# Mutating a minibinder against NAD(+) diphosphatase

The target is NAD(+) diphosphatase from Gammaproteobacteria.

Target sequence: MIVIVEHEGACLLGRQAGWPEKRYSTLAGFVEPGETLEQAVRREVAEEAGVEVLDCDYHSSQPWPFPGSLMLGFTATAARRDIRLADGELEDARWFTAAEIVAALRAGELRLSPSISVSYRLIEHWLAGQGIDLAAELAALPS

Starting binder: HLRLVITRPWVLDGVRYVAELFRDDDGDYVATIRRADSAEPIDEADLKATSDDPLAKWTRAGMFLI

In silico complex, binder last:
Amino acid sequence: MIVIVEHEGACLLGRQAGWPEKRYSTLAGFVEPGETLEQAVRREVAEEAGVEVLDCDYHSSQPWPFPGSLMLGFTATAARRDIRLADGELEDARWFTAAEIVAALRAGELRLSPSISVSYRLIEHWLAGQGIDLAAELAALPS
Amino acid sequence: HLRLVITRPWVLDGVRYVAELFRDDDGDYVATIRRADSAEPIDEADLKATSDDPLAKWTRAGMFLI
Repeated sequence: MIVIVEHEGACLLGRQAGWPEKRYSTLAGFVEPGETLEQAVRREVAEEAGVEVLDCDYHSSQPWPFPGSLMLGFTATAARRDIRLADGELEDARWFTAAEIVAALRAGELRLSPSISVSYRLIEHWLAGQGIDLAAELAALPS
Repeated sequence: HLRLVITRPWVLDGVRYVAELFRDDDGDYVATIRRADSAEPIDEADLKATSDDPLAKWTRAGMFLI
């Protein structure tokens, strides 16, 4: 599963150690035996970022060749913004408003996954709900 | 020098892609994704050799490239 978590006009993005500089993405993890999809979302977000999920909704699915999996994309709402990176999975995690994402992209301080990824599509979906066209913002960036 | 270890084609929205895992002479790995008709990677990940199991590295590459 892969999930964009929001709280009061901001979304949660994270990065792993060793990622290309300034790369942030949505949180992701595997569904474990005995879990529903929603249980996996709640567990992974709590484990990686210490954030409590109140609810989540299925968005889309995508084949992923690593190792030969099905990516299941979700939107979710957090109870609060406190972050704790206890399990070592993430190097950093941050809340971004839509304006902060646009400003960081323009400043070259944020890089997102390629447009073929579910992460990009979830961020694009969330930004659209905030009144931002991600493709247009990326097209307007300096070369 | 890179050696191909794993290759996996897949289709997304009618477009053909290929995911590949390479191993260098030092035993470290590079994972790439690309269109099937292009030599240029869309994205890539460098992965340190922490085990002998290339399938474990393939799985980790998936978490790295999302």

All structures and outcomes here are model predictions, and experiments might show something different.

1. The first candidate, M63R+L65H, is far inferior to the starting design by the score. In the binder's helix, M63 only grazes the target's Q16, W19 and A28, while L65 rests against the target's W64 and F66. A polar histidine may suit that aromatic surface poorly, but the model cannot place this candidate reliably, and either mutation could be responsible.

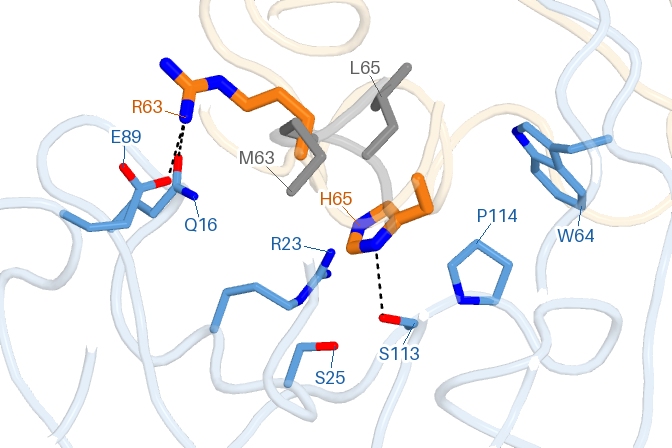
M63R+L65H near the target's Q16, R23, W64 and P114, with old side chains in gray, new ones in orange and target residues in blue. These views use one predicted model apiece and draw its polar contacts as dashes; the description keeps to bonds found in a majority of the models.

2. L65W leaves predicted binding about the same, and the starting design stays. The tryptophan keeps leucine's contacts with the target's W64 and F66 and also reaches P114. Elsewhere, the binder's I42 and D43 lose touch with P114 as I33 picks it up, and backbone hydrogen bonds shift. There seems to be room for a large ring, with gains and losses roughly cancelling.

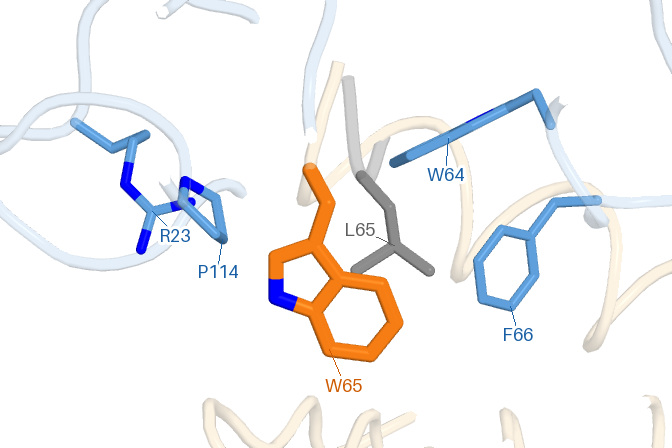
L65W beside the target's R23, W64, F66 and P114.

3. With A19L+M63E+F64L, predicted affinity falls. The binder's A19, on the second strand, sits against the target's P65 and F66, where leucine may be too bulky. The other mutations put a negative charge at binder position 63 and remove the ring that lay on the target's G18 and W19. No dependable pose emerges to separate these effects.

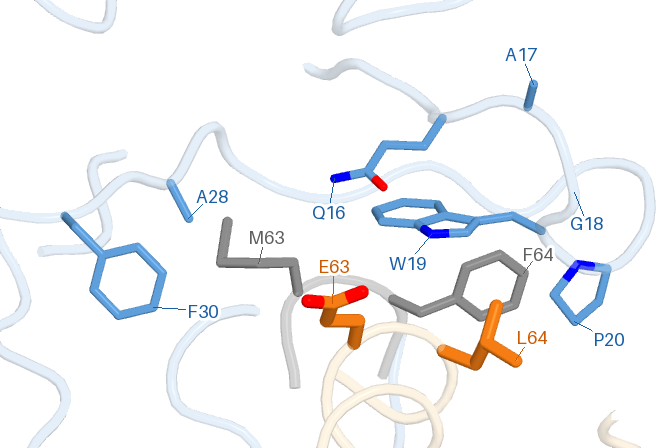
M63E and F64L with the target's Q16, G18, W19 and A28.

4. D43Q+G62F comes out behind in the prediction, and its placement is uncertain. The binder's D43 forms a salt bridge with the target's R23, which neutral glutamine cannot preserve. The binder's G62 makes a backbone hydrogen bond to the target's W64, and adding a phenyl ring could crowd that close approach.

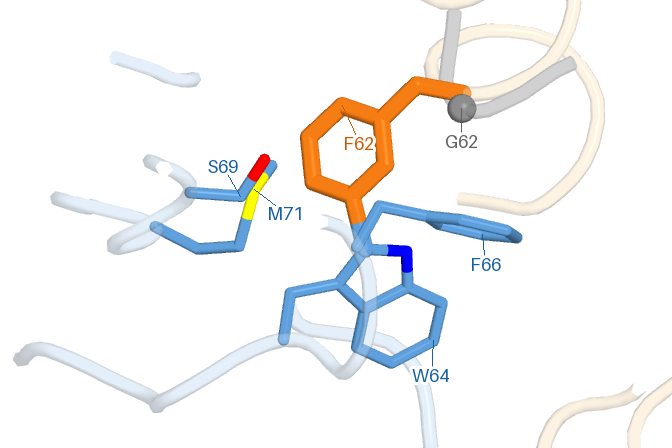
G62F among the target's W64, F66, S69 and M71.

5. Predicted binding is weaker for L12S+W58V. On the binder's first strand, L12 touches the target's Q62 and I116. In the helix, W58 covers the target's P65, F66 and P67 and hydrogen-bonds to the P65 backbone. Both replacements are smaller, and valine has no side-chain hydrogen-bond donor, so lost contact is a plausible cause, though the new arrangement is unresolved.

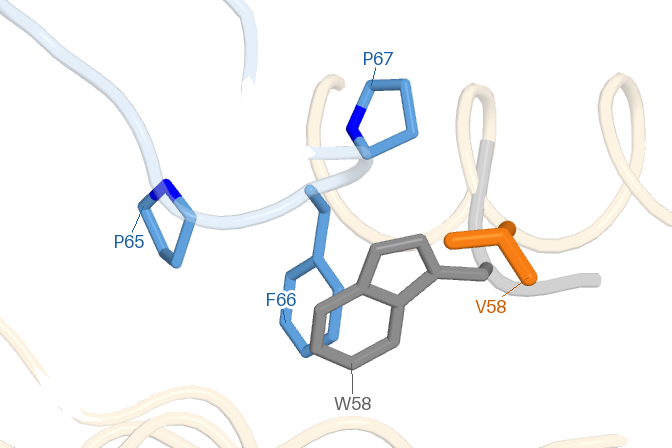
W58V next to the target's P65, F66 and P67.

6. A19L+M63L+F64T is inferior by the score and yields no trustworthy complex. Binder position 63 stays hydrophobic this time, while a small polar threonine replaces the ring against the target's G18 and W19. A19L is shared with candidate 3, which hints at crowding by the target's P65 and F66, but both candidates also alter the same two helix positions.

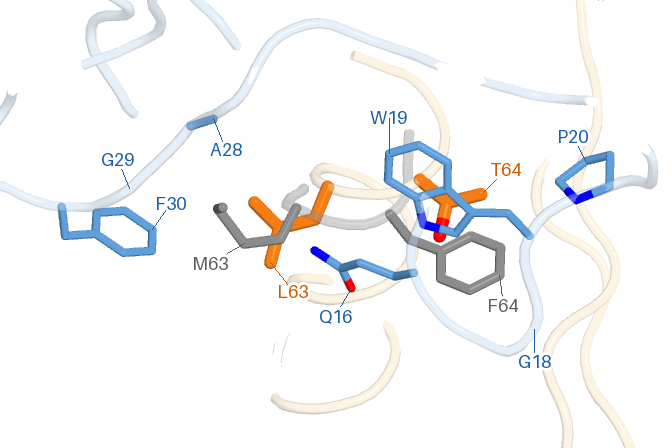
M63L and F64T near the target's Q16, G18, W19 and A28.

7. For D43Q+A61M, predicted affinity drops. The charge that pairs with the target's R23 is removed again, and a long methionine replaces the binder's A61, a helix residue touching the target's F66. Lost attraction or added bulk could each account for the result, and the modelled pose is too doubtful to say which.

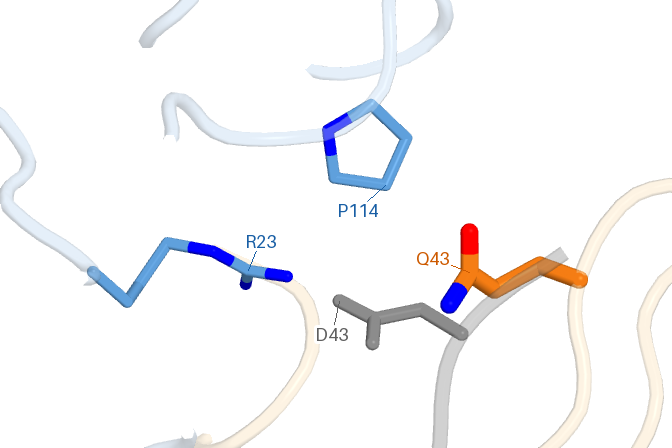
D43Q with the target's R23 and P114.

8. A61G+F64W+L65V comes out far behind in the prediction, without a convincing pose. All three mutations lie in the binder's helix. Glycine gives up the methyl group against the target's F66, tryptophan adds bulk by G18 and W19, and valine shortens the reach toward W64 and F66. Glycine and valine also tend to destabilize helices, which may compound the loss.

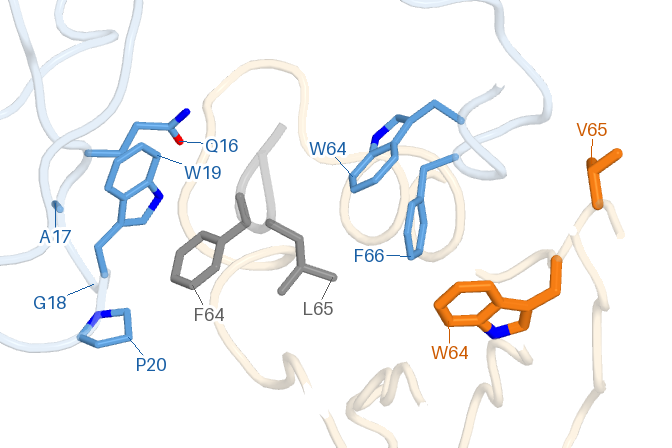
F64W and L65V, laid onto the earlier design's pose, with the target's G18, W19, W64 and F66.

9. A19M+D43H+L65I gives weaker predicted binding. Once more, a larger residue faces the target's P65 and F66, and the acidic partner of its R23 disappears. Isoleucine keeps binder position 65 hydrophobic but branches closer to the backbone than leucine does. With the docking unsettled, all three remain possible causes.

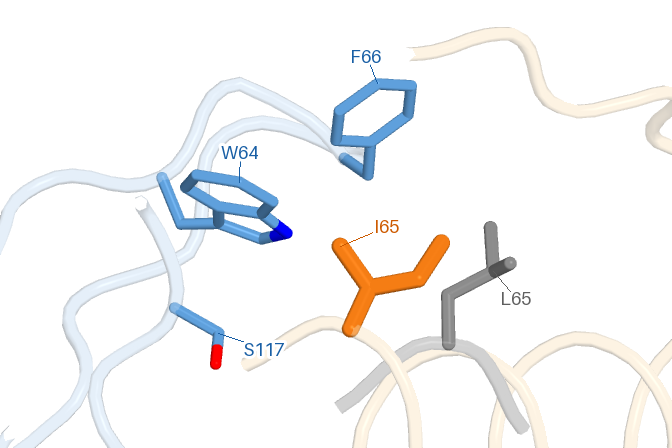
L65I near the target's W64, F66 and S117.

10. R8V+A19G+I66M is inferior by the score. The binder's R8 lies on the target's P65 and hydrogen-bonds to the P67 backbone, a reach valine lacks. Glycine strips the side chain from binder position 19, and methionine reshapes the terminal I66, which nestles against the target's I2, W64 and M71. Several hydrophobic contacts may suffer, but the model offers no reliable picture of them.

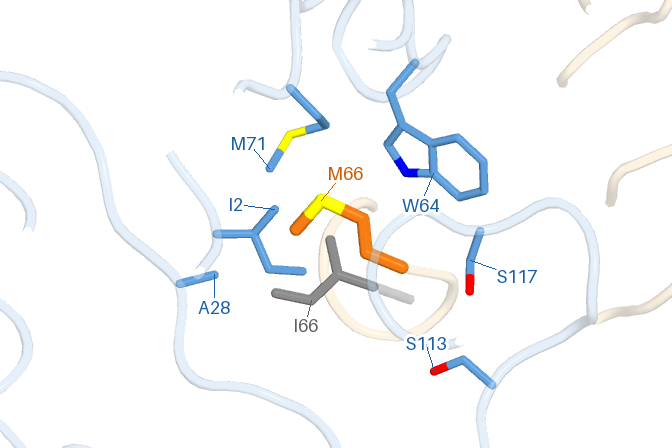
I66M among the target's I2, W64, M71 and S113.

11. Predicted affinity declines with W10Y+L55T+F64V, and the binder's position is unclear. Its W10 lies against the target's P63 and P65, and tyrosine offers these prolines a smaller ring. The binder's L55 has no consistent target contact, so threonine might act through the helix itself. Valine puts a branched side chain by the target's G18 and W19.

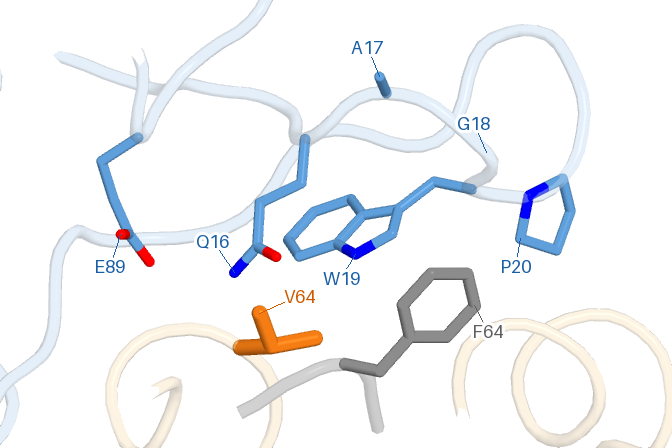
F64V, laid onto the earlier design's pose, with the target's Q16, G18, W19 and P20.

12. M63R+F64A comes out ahead in the prediction and becomes the best design so far. Where methionine made only glancing contact, the binder's R63 lies against the target's W19 and A28, hydrogen-bonds to the A28 backbone and forms a salt bridge with E48. The binder's A64 loses the target's G18, keeps W19 and gains a backbone hydrogen bond to R23. Elsewhere, the binder's W10, A45 and I66 reach the target's W64, P20 and V118 respectively, while L12 leaves Q62.

Alanine may make room for arginine to settle in, though neither mutation is tested alone. M63R also appeared in candidate 1, so that loss probably involved L65H or the retained phenylalanine at binder position 64.

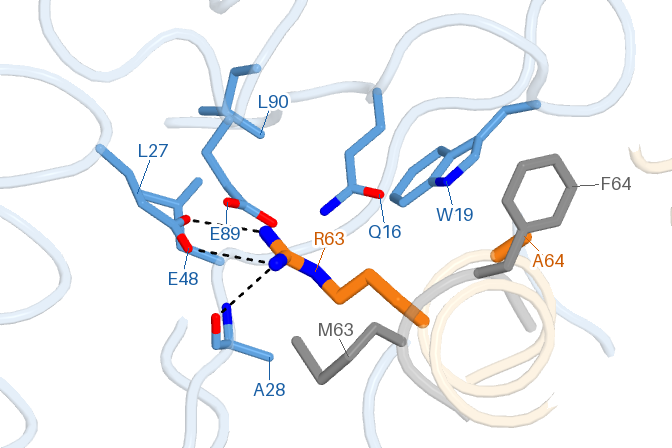
M63R+F64A with the target's Q16, W19, A28 and E48.

13. D46S is about level with the best design so far by the score and is not kept. On the binder's fourth strand, aspartate and serine alike just brush the target's G18. Although the binder's L12 regains the target's Q62, the charge at this peripheral position seems to matter little.

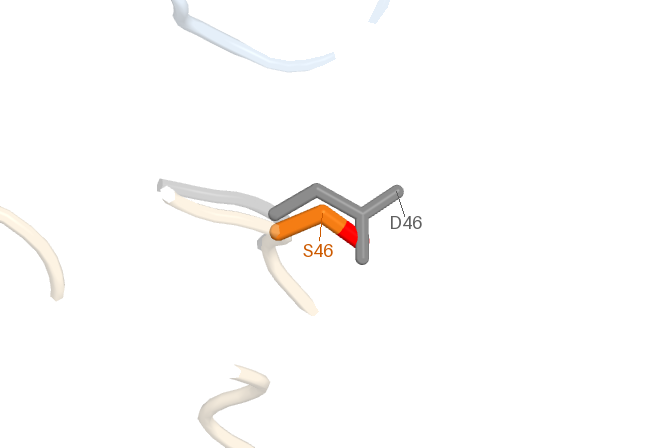
D46S, with no target residue close enough to be drawn.

14. Predicted binding is far weaker with R8Q+R63E+A64G, and no credible pose remains. Glutamate reverses the charge that paired with the target's E48, so repulsion is plausible. Glycine also removes the methyl group against the target's W19 and may loosen the helix, while glutamine shortens the side chain lying on its P65. The damage cannot be assigned to one mutation.

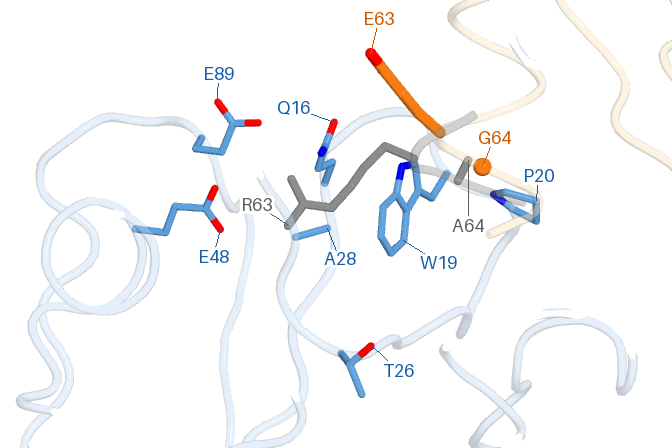
R63E and A64G near the target's W19, T26, A28 and E48.

15. With A45V, predicted affinity rises, making this the best design so far. Both residues touch the target's P20 from the binder's fourth strand, but valine offers the proline ring more hydrophobic surface and generally suits strands, which may explain the gain. The binder's L12 and I33 pick up the target's Q62 and I116 respectively.

Meanwhile, the binder's R63 loses its E48 salt bridge and A28 hydrogen bond, and I66 loses its hydrogen bond to the target's S113. Those particular links appear dispensable.

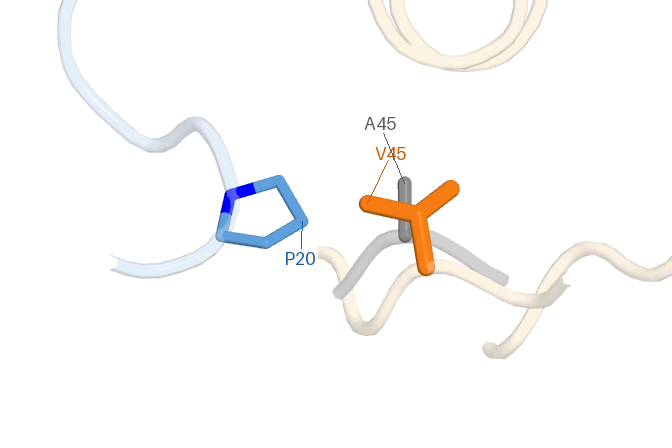
A45V beside the target's P20.

16. D24R+A31S+L65M is superior by the score, and all three mutations are carried forward. Binder position 24, on the second strand, has no lasting target contact before or after. On the third strand, the new S31 only skims the target's F66. The binder's M65 meets the target's W64 and F66 just as leucine did, while A61 loses touch with F66. Flexible methionine might fit those rings more comfortably, but the contacts do not explain the gain.

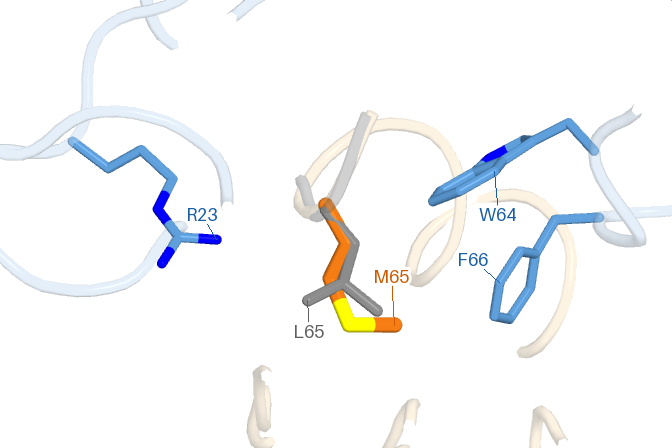
L65M with the target's R23, W64 and F66.

17. R8K+V11K leaves predicted affinity essentially unchanged and is not adopted. The binder's K8 lies on the target's P65 as arginine did and adds a hydrogen bond to the P67 backbone. K11, like the valine before it, hardly meets the target's P63. Swapping one long, positive side chain for another and altering a marginal contact apparently changes little.

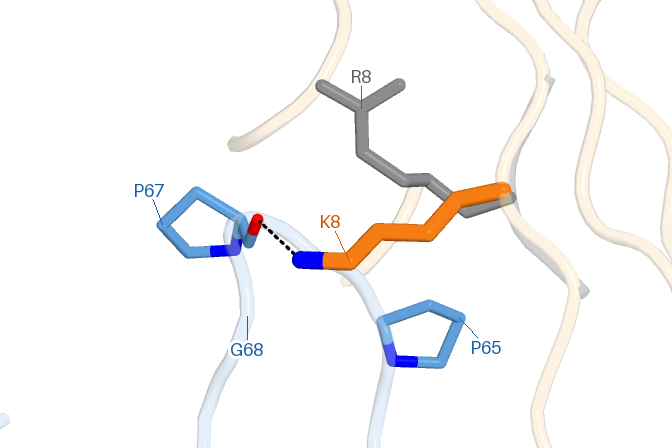
R8K near the target's P65, P67 and G68.

The best design overall is candidate 16, which carries D24R+A31S+A45V+M63R+F64A+L65M. It comes out far ahead of the starting design in the prediction, and its interface is modelled with confidence.

Final binder: HLRLVITRPWVLDGVRYVAELFRRDDGDYVSTIRRADSAEPIDEVDLKATSDDPLAKWTRAGRAMI

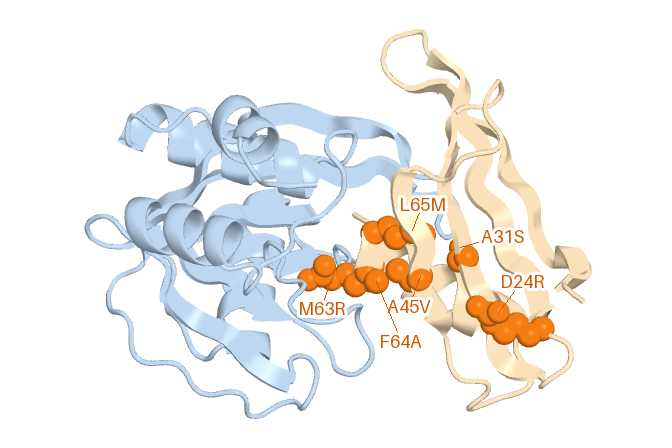
The whole final complex, with the target in pale blue, the binder in pale orange and the side chains that differ from the start as orange spheres.

The predictions favor hydrophobic cover for the target's loops and strand from P63 to P67. The binder supplies it with tryptophans at 10 and 58, a small A19 and a long side chain at 8, either arginine or lysine. Binder position 65 takes methionine, leucine or tryptophan, and I66 fits against the target's I2, W64, M71 and V118. Nearby, the binder's L12, Y17 and I33 cover the target's I116, and I42 meets P114.

Around the target's W19 and P20, the favored combination is a binder with arginine at 63, alanine at 64 and valine at 45. In the final model, R63 hydrogen-bonds to the target's T26 backbone, the binder's R60 bonds to Q16 and the A17 backbone, and D43 keeps its salt bridge with R23.

The predictions discourage replacing the binder's A19, A61 or G62, removing the charge at 43, shrinking W10, L12 or W58, placing glutamate at 63, and using histidine, valine or isoleucine at 65. Each of these was tested only alongside other mutations, so they are cautions, and the clearest single preference is valine over alanine against the target's P20.